Target, the GGDEF domain of the probable diguanylate cyclase DgcQ from Escherichia coli: HPFSVIQVDLDHFKAINDRFGHQAGDRVLSHAAGLISSSLRAQDVAGRVGGEEFCVILPGASLTEAAEVAERIRLKLNEKEMLIAKSTTIRISASLGVSSSEETGDYDFEQLQSLADRRLYLAKQAGRNRVFASDN

Starting antibody Fv: VH: QVQLVQSGAEVKKPGASVKVSCKAFGYDFEDQLMHWVRQAPGQGLEWVGWIFPGLDFTNYAQKFQGRVTMTRDTSISTAYMELSRLRSDDTAVYYCAREQSKIAALDIWGQGTMVTVSS VL: DIQMTQSPSSVSASVGDRVTIACRASESVGNYLNWYQQRPGKAPQLLIYAASNLQSGVPSRFSGSGSGTDFTLTINSLQPEDFATYYCQQDKDFISTFGGGTKLEIK

Predicted complex (target, then binder):
């Protein structure tokens, strides 16, 4: 069975912590987790894999379908405002990398996660707030 | 060295808009708040608002809500403040200032841009 | 908004004098209070942050104190170059306001 992986990294998260404090950072993480979860189906799995990183596993999804899910996550994160102080809201963004077992012919999760992570890095290099689902 | 360089003086008529630029040098422009502060002739400092350039979100003083827009272009490390529907009491020097996030204070200021609104 | 009241609005003093400038907030701002010096025709410069911390490069004759609603800036042994206007600024909850300023004239 094919499956796809999305690696998600919140843009400028360290700067949010540095300026607005760790409480605001924790609220950002909770907010992001909620928006990611609301973009998924019952069979999909999401988890935080680092301080500002999330991994999403999409069983049965093609590369194209996973890229569409990743873009939906990106848009939700960038369009929804969240409150961090009495009258102050912020809007966040994320960079995302996508891989699929169908493109490698291999269902090794570590290899797929590594490929998605490399594409995540390319998304950051290209200016952040975007999805990369290919190397070229 | 860290510095902020602002656009030149502007003369405008009431009802017009003005857009002042502030180019940052020597630090990570996307990760520090950029404030705008104005000073009418012979008057004190008045906070207009700030922008977080990396994530393009803003916070404006209530007095300026609806008239001010702060933007940026991260490719050239430049922040902008646009003030619309100008009035004579908007005549002021407009400063950009970087907030050093670890100290929560405006540690680097631009040279100021005089905006004159003449009736 | 939190209102910041500075007093006095102006002061004249001699070289060598000690000068204190007061800043009062309409509600508690904790230690989110900064002091700036502005010389005529120049942009402001940061003197003190977080109520009492001296900014790098600022002479030790400047000091700040206070918390909550009442703050002071003290200049010990006033020098000719201290002729300037001084402003306090609160930054609680990421919304700033400045005091009205105190003009220091040296005689």
């Amino acid at each position: 069975h094919p499956f796809s992986v999305i690696q998600v990294d919140l843009d400028h998260f360290k700067a949010i912590n540095d300026r607005f404090g760790h409480q605001a950072g924790d609220r950002v993480l909770s907010h992001a987790a909620g928006l990611i979860s609301s973009s998924l189906r019952a069979q999909d799995v999401a988890g935080r894999v680092g301080g500002e990183e999330f991994c999403v596993i999409l069983p049965g999804a093609s590369l194209t379908e996973a890229a569409e899910v990743a873009e939906r996550i990106r848009l939700k994160l960038n369009e929804k405002e969240m409150l961090i102080a009495k009258s102050t809201t912020i809007r966040i963004s994320a960079s995302l990398g996508v891989s699929s077992s169908e493109e490698t012919g291999d269902y090794d999760f570590e290899q797929l996660q590594s490929l998605a992570d490399r594409r995540l890095y390319l998304a950051k290099q290209a200016g952040r707030n975007r999805v990369f689902a290919s190397d070229n | 060295q860290v510095q902020l360089v602002q656009s030149g003086a502007e003369v405008k008529k009431p009802g017009a808009s003005v857009k002042v630029s502030c180019k940052a040098f020597g630090y990570d422009f996307e990760d520090q708040l950029m404030h705008w502060v104005r000073q009418a002739p012979g008057q004190g400092l008045e906070w207009v608002g700030w922008i977080f350039p990396g994530l393009d979100f803003t916070n404006y003083a209530q007095k300026f809500q609806g008239r001010v827009t702060m933007t940026r272009d991260t490719s050239i490390s430049t922040a902008y403040m646009e003030l619309s529907r100008l009035r004579s009491d908007d005549t002021a020097v407009y400063y950009c200032a970087r907030e050093q996030s670890k100290i929560a204070a405006l540690d680097i200021w631009g040279q100021g841009t005089m905006v004159t609104v003449s009736s | 908004d939190i209102q910041m009241t500075q007093s006095p609005s102006s002061v004249s003093a001699s070289v060598g004098d000690r000068v204190t400038i007061a800043c009062r907030a309409s509600e508690s701002v904790g230690n989110y209070l900064n002091w700036y010096q502005q010389r005529p025709g120049k942009a402001p410069q940061l003197l003190i942050y977080a109520a009492s911390n001296l900014q790098s490069g600022v002479p030790s004759r400047f000091s700040g104190s206070g918390s909550g609603t009442d703050f002071t800036l003290t200049i010990n042994s006033l020098q000719p170059e201290d002729f300037a206007t001084y402003y306090c600024q609160q930054d609680k909850d990421f919304i700033s306001t400045f005091g009205g300023g105190t003009k220091l004239e040296i005689k």

The site combines a helical stretch of the target (Ala15, Ile16, Asp18, Arg19, Phe20), the loop before it (Asp11, His12) and neighbouring strands (Ile84, Ala85, Thr88, Thr89, Ile90). Antibody residues carry H: for the heavy chain or L: for the light chain, and residues without a prefix belong to the target. Numbering runs sequentially along each chain and follows no antibody scheme.

In the starting design, H:Glu30 and H:Asp31 of CDR-H1 hydrogen-bond to His12. CDR-H2 lays H:Trp50, H:Phe52, H:Leu55 and H:Phe57 over the hydrophobic surface formed by Ala15, Ile16, Phe20 and Ile90, and L:Phe94 of CDR-L3 also meets Phe20. Arg19 forms salt bridges with H:Glu99 and L:Asp91.

All structures and binding effects described here are computed, not measured. Each mutant is made from the working design, meaning the best so far, and is compared with it.

## Mutant 1: H:L55Q

The CDR-H2 swap H:L55Q is predicted to impair binding severely. H:Leu55 rests against His12, Ile16 and Ile92, whereas the glutamine mutant cannot be placed reliably on the target. Glutamine is similar in size but ends in a polar amide, which is probably costly to bury beside the isoleucines. The starting sequence remains the working design.

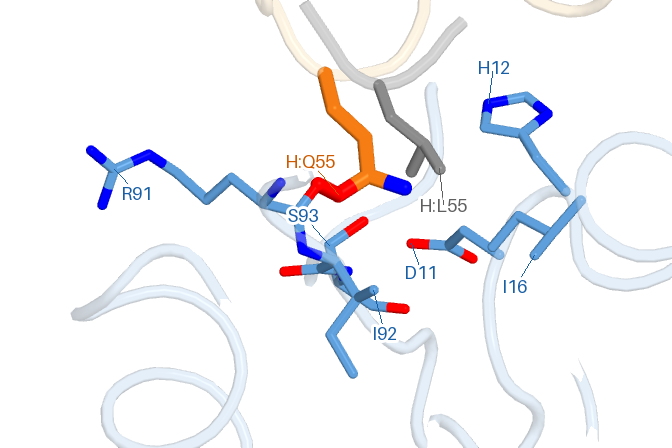
The H:L55Q swap near Asp11, His12, Ile16 and Ile92, with the old side chain in gray, the new one in orange and target residues in blue. Throughout, dashed lines are the polar contacts of just the one model drawn; some don't hold up in repeat predictions, and the text doesn't count them.

## Mutant 2: H:F57W

With H:F57W, also in CDR-H2, predicted affinity is much lower. H:Phe57 lies against Phe20 and Ile90, bridging helix and strand. The tryptophan version yields no trustworthy complex, so its contacts are unknown. The larger ring may not fit among the side chains that surround it in this design. The swap is dropped.

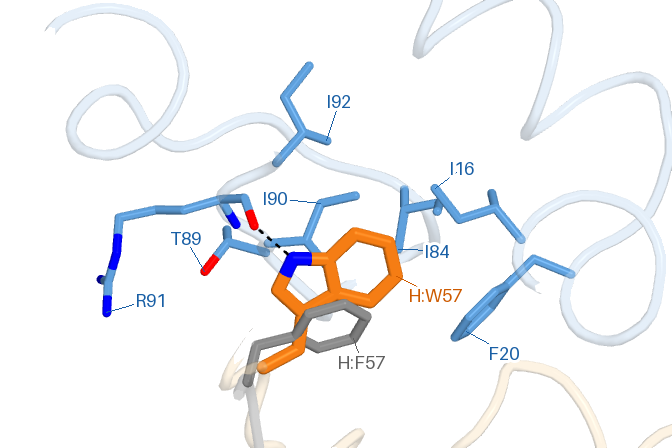
H:F57W, shown with Ile16, Phe20, Ile84, Thr89 and Ile90.

## Mutant 3: H:N59L and H:S101E

Pairing H:N59L in CDR-H2 with H:S101E in CDR-H3 is predicted to impair binding greatly. Beforehand, H:Asn59 only grazes Thr88 and H:Ser101 leans on Arg19; afterwards, the binding mode is uncertain. A glutamate might seem a good partner for Arg19, but it needs more room than serine, and the acidic Asp18 is close by. Either swap could be responsible, and neither is kept.

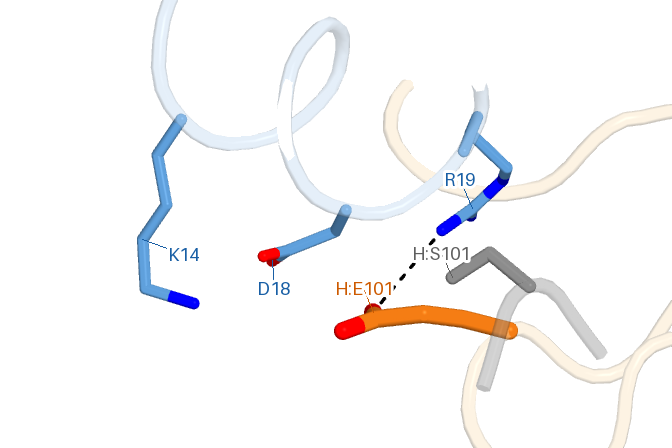
H:S101E beside Lys14, Asp18 and Arg19.

## Mutant 4: H:F52L, H:F57W and L:D91N

Predicted affinity is higher when H:F52L, H:F57W and L:D91N are made together. H:Leu52 keeps the phenylalanine's contact with Ala15 but gives up Phe20. H:Trp57 retains Phe20 and Ile90, reaches Ile84 and hydrogen-bonds to the backbone of Thr89, which a phenylalanine side chain cannot do. In CDR-L3, L:Asn91 replaces the salt bridge to Arg19 with hydrogen bonding, partly through backbone.

The surroundings adjust too. Arg19 gains contact with H:Ala104 and a backbone hydrogen bond with L:Asp93, while parting from H:Leu33 and H:Ser101. L:Phe94 picks up Ile84, and H:Asp31 leaves Ala15.

Since H:F57W fares badly alone, its effect depends on at least one of its companions. One plausible reading is that the smaller H:Leu52 makes room around Phe20 for the indole. This mutant becomes the working design.

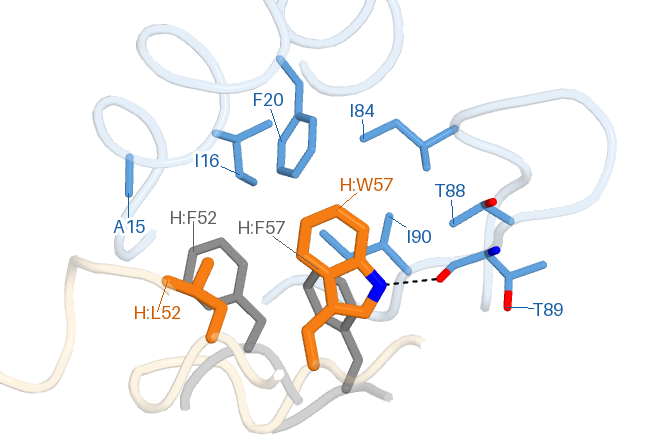
H:F57W and H:F52L with Ala15, Ile16, Phe20, Ile84, Thr89 and Ile90.

## Mutant 5: H:L52F and H:W57F

Restoring both phenylalanines through H:L52F and H:W57F sharply lowers predicted affinity. The swaps remove the leucine on Ala15 and the tryptophan that spans Phe20, Ile84, Thr89 and Ile90, and no dependable placement emerges. What remains is the starting design plus L:D91N, so that swap alone does not account for the gain in mutant 4. The working design keeps H:Leu52 and H:Trp57.

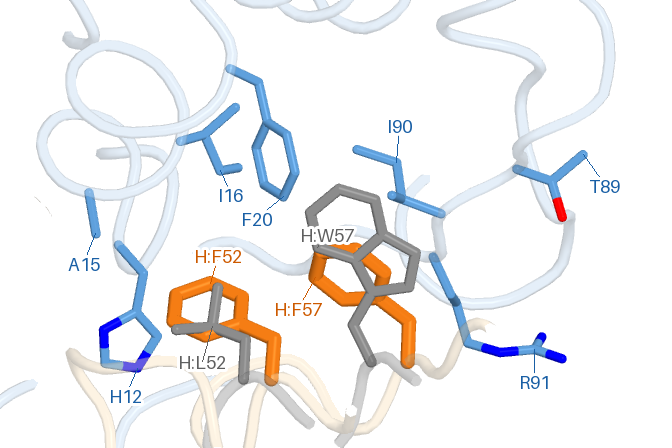
H:W57F and H:L52F among His12, Ala15, Ile16, Phe20, Thr89 and Ile90.

## Mutant 6: H:E30H, H:L55S and L:F94W

The combination of H:E30H, H:L55S and L:F94W is predicted to impair binding heavily. In the working design, H:Glu30 hydrogen-bonds to His12, H:Leu55 covers His12 and Ile16, and L:Phe94 nestles among Phe20, Ile84, Ala85 and Thr88. The mutant's position on the target is too uncertain to read new contacts from. Serine would shed hydrophobic surface, histidine could disturb the bond to His12, and tryptophan could crowd the strands, but these effects cannot be separated. None of the swaps is carried forward.

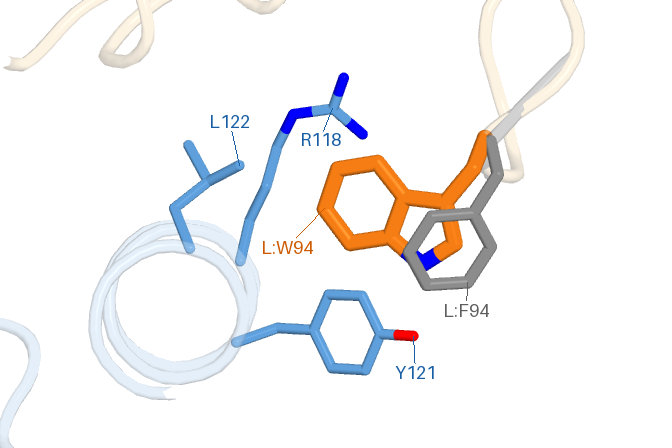
L:F94W, with the old binder laid onto the new pose and Arg118, Tyr121 and Leu122 drawn.

## Mutant 7: H:L55I

H:L55I alone gives lower predicted affinity. Isoleucine touches His12 and Ile16, just as leucine does. Elsewhere, H:Leu33 regains Arg19 and H:Trp57 meets Thr88, while L:Phe94 loses Ile84. These small shifts do not clearly explain the loss, although a side chain branched close to the backbone may seat the loop differently. The working design is unchanged.

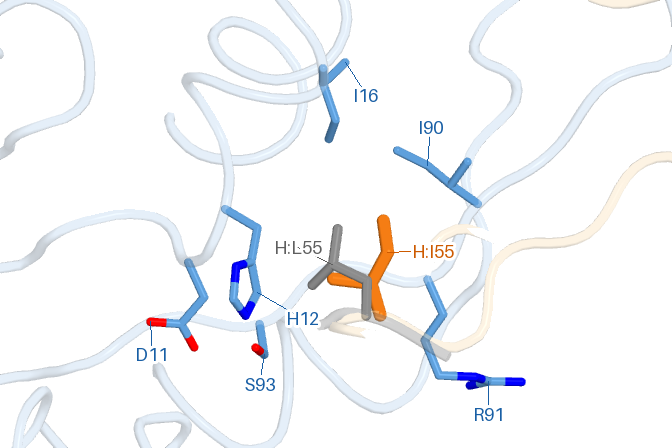
H:L55I next to Asp11, His12, Ile16 and Ile90.

## Mutant 8: H:W57F, H:K102S and L:D93N

Making H:W57F, H:K102S and L:D93N together is predicted to impair binding. H:Phe57 settles against Ile16, Thr88, Thr89 and Ile90, but lacks the tryptophan's contacts with Phe20 and Ile84 and its hydrogen bond to Thr89. In CDR-H3, H:Lys102 sits near the like-charged Lys14 and forms a salt bridge with Asp18; serine makes no lasting contact, giving up both the repulsion and the attraction. L:Asn93 preserves the backbone hydrogen bond with Arg19, and H:Leu33 gains Arg19 and Phe20.

The missing indole and the missing salt bridge are both plausible causes. The mutant is set aside.

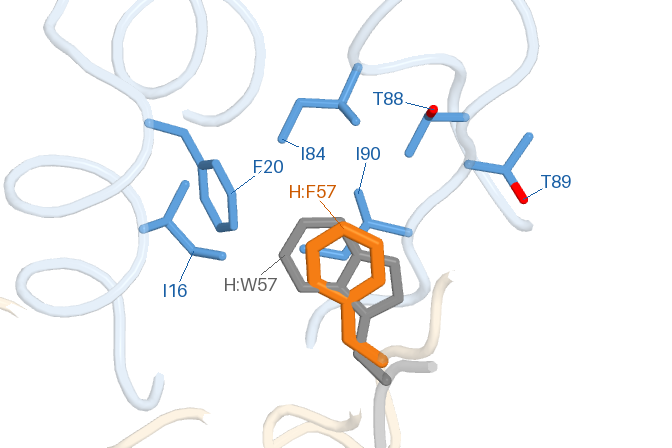
H:W57F with Ile16, Phe20, Ile84, Thr88, Thr89 and Ile90.

## Mutant 9: H:L55I and H:A104R

H:L55I combined with the CDR-H3 swap H:A104R is predicted to improve binding. H:Ile55 now reaches Asp11 and Ile90 as well as His12 and Ile16. Where H:Ala104 simply touches Arg19, H:Arg104 also hydrogen-bonds to its backbone, though this brings positive charges close together.

The only difference from mutant 7 is H:A104R, so the arginine is what turns the result around in this background. Its backbone bond may outweigh the repulsion, perhaps helped by the acidic H:Glu99 already paired with Arg19. Whether isoleucine adds anything itself is not isolated. Both swaps enter the working design.

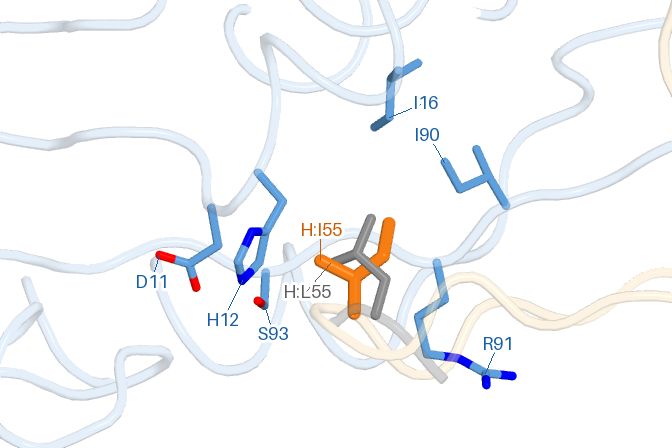
H:L55I, drawn with Asp11, His12, Ile16, Ile90, Arg91 and Ser93.

## Mutant 10: H:I55L, H:D56G and H:E99D

Predicted affinity is lower with H:I55L, H:D56G and H:E99D. Leucine keeps His12 and Ile16 but exchanges Asp11 and Ile90 for Ile92. Neither H:Asp56 nor its glycine replacement holds a steady contact with the target, and H:Asp99 maintains the glutamate's salt bridge to Arg19. H:Leu52 loses Ala15, while H:Asp31 gains it, H:Leu33 meets Phe20 and H:Asn59 meets Thr88.

Glycine could make CDR-H2 more flexible and so costlier to hold in place, but the contacts single out no cause. The working design stays as it is.

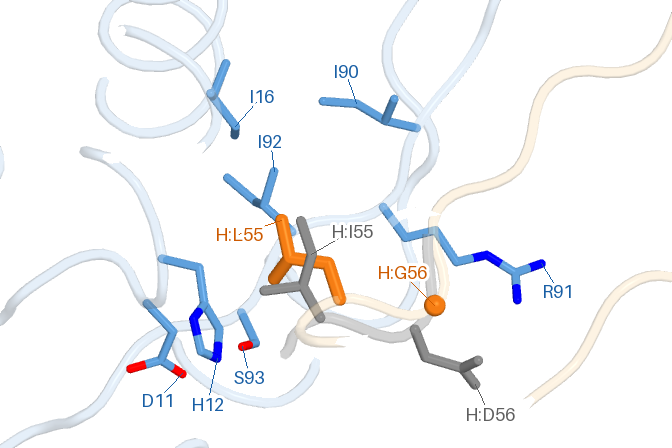
H:I55L and H:D56G near Asp11, His12, Ile16, Ile90 and Ile92.

## Mutant 11: H:I55L, L:N53S and L:K92Y

The swaps H:I55L, L:N53S and L:K92Y leave predicted affinity about the same. H:Leu55 holds Asp11, His12 and Ile16 but not Ile90. L:Ser53 in CDR-L2, like the asparagine, has no stable target contact, and L:Tyr92 only brushes Arg19, as the lysine does. H:Gly54 gains a backbone hydrogen bond with His12, H:Asp31 meets Ala15 and H:Ser101 meets Arg19, while L:Asn91 loses its backbone bond with Arg19.

Gains and losses may cancel, and leucine appears to be an acceptable substitute for H:Ile55 in this setting. The swaps are not adopted.

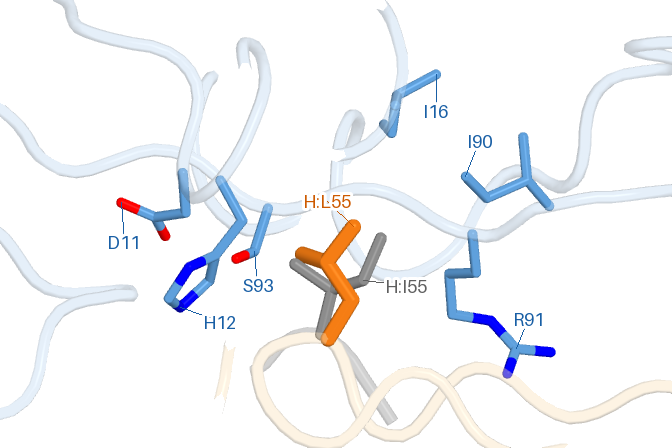
H:I55L alongside Asp11, His12, Ile16 and Ile90.

## Mutant 12: H:E30H, H:G54L and H:W57V

A mutant carrying H:E30H, H:G54L and H:W57V has far lower predicted affinity. It has no reliable bound arrangement, so only the old contacts offer clues. Valine is probably too short to span Phe20, Ile84 and Ile90, and its side chain cannot hydrogen-bond to Thr89. H:Gly54 skims His12, where a leucine might clash, and H:E30H replaces a hydrogen-bond partner of that same histidine. Any of these could contribute, and all are discarded.

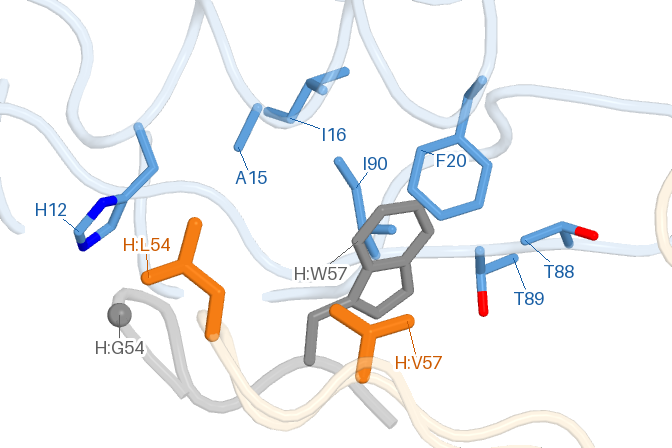
H:W57V and H:G54L with His12, Ala15, Ile16, Phe20, Thr89 and Ile90.

## Mutant 13: H:E99D

On its own, H:E99D in CDR-H3 is predicted to improve binding. Aspartate lies against Arg19 and forms a salt bridge with it, as glutamate does. The differences appear elsewhere: H:Asp31 gains Ala15, H:Leu33 gains Phe20 and H:Ser101 gains Asp18. Holding the same charge on a shorter side chain may let the antibody sit closer to the helix.

This suggests that the loss in mutant 10 comes from its other swaps or from the combination. H:Asp99 joins the working design.

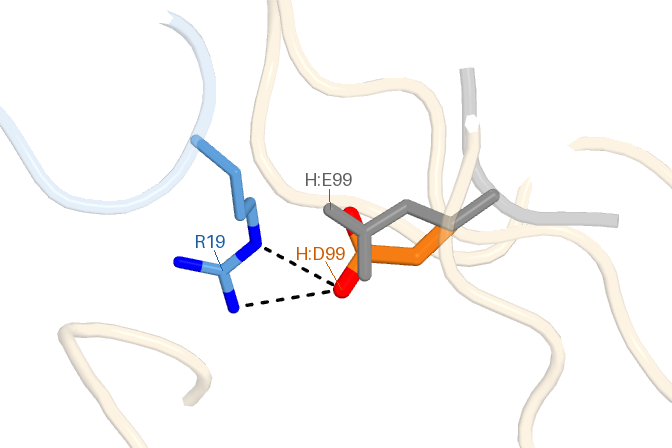
H:E99D and the target's Arg19.

## Mutant 14: H:W57Y and H:D99W

Introducing H:W57Y with H:D99W is predicted to impair binding drastically. The modelled complex is too doubtful to interpret. Tryptophan in place of H:Asp99 removes the charge that pairs with Arg19 and adds considerable bulk, while tyrosine may not reproduce the indole's fit against Phe20, Ile84 and Ile90 or its bond to Thr89. The share of each is unknown, and the working design takes neither.

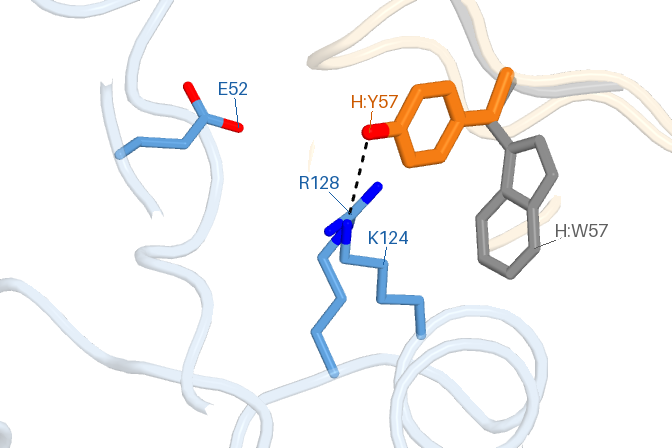
H:W57Y, with the old binder superimposed on the new pose and Glu52, Lys124 and Arg128 of the target drawn.

## Mutant 15: H:N59S

With H:N59S in CDR-H2, predicted affinity is essentially unchanged. Asparagine makes only glancing contact with Thr88, and the shorter serine has no persistent contact at all. That peripheral touch seems to contribute little. The working design keeps H:Asn59.

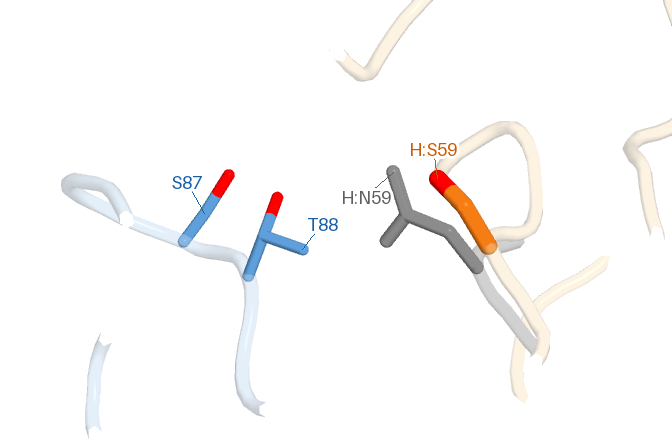
H:N59S near Ser87 and Thr88.

## The final design and what the target wants

The best design overall is mutant 13: VH: QVQLVQSGAEVKKPGASVKVSCKAFGYDFEDQLMHWVRQAPGQGLEWVGWILPGIDWTNYAQKFQGRVTMTRDTSISTAYMELSRLRSDDTAVYYCARDQSKIRALDIWGQGTMVTVSS VL: DIQMTQSPSSVSASVGDRVTIACRASESVGNYLNWYQQRPGKAPQLLIYAASNLQSGVPSRFSGSGSGTDFTLTINSLQPEDFATYYCQQNKDFISTFGGGTKLEIK

It carries H:F52L, H:L55I, H:F57W, H:E99D, H:A104R and L:D91N. Its predicted affinity is much higher than that of the starting design, and its interface is modelled with confidence.

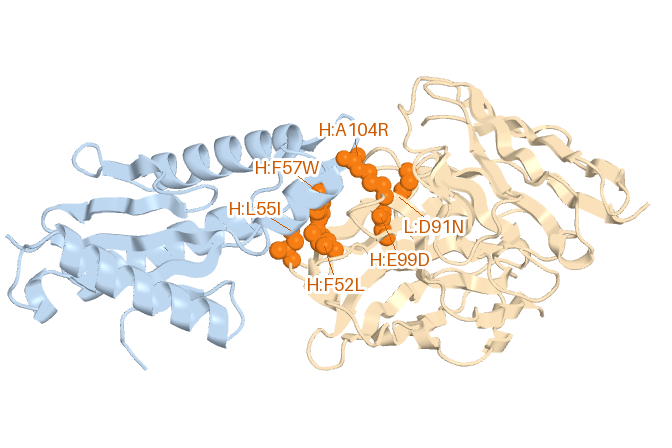
The whole final complex, with the target in pale blue, the binder in pale orange and side chains that differ from the start as orange spheres.

The predictions favor aromatic cover around Phe20, supplied by H:Trp50, H:Trp57 and L:Phe94. H:Trp57 also extends over Ile84 and Ile90 and bonds to the Thr89 backbone, but it is favored in company with the smaller H:Leu52 and with L:Asn91, and not as a lone swap. Near His12, the preferred designs have an aliphatic side chain at H:55, isoleucine or leucine depending on context, and retain the hydrogen bonds from H:Glu30 and H:Asp31.

Arg19 is the polar centre of the site. There the predictions favor an acid at H:99, aspartate over glutamate, surrounded by hydrogen bonds from L:Asn91, L:Asp93 and H:Arg104. Much of that bonding involves backbone, which may be why an arginine can help despite its charge.

Changes to avoid, by the same predictions, are polar residues at H:55, replacing H:Trp57 once its neighbours suit it, and a bulky uncharged residue at H:99, although most of this evidence comes from combined swaps. The peripheral swaps H:N59S, L:N53S and L:K92Y appear tolerated but bring no evident gain in predicted affinity.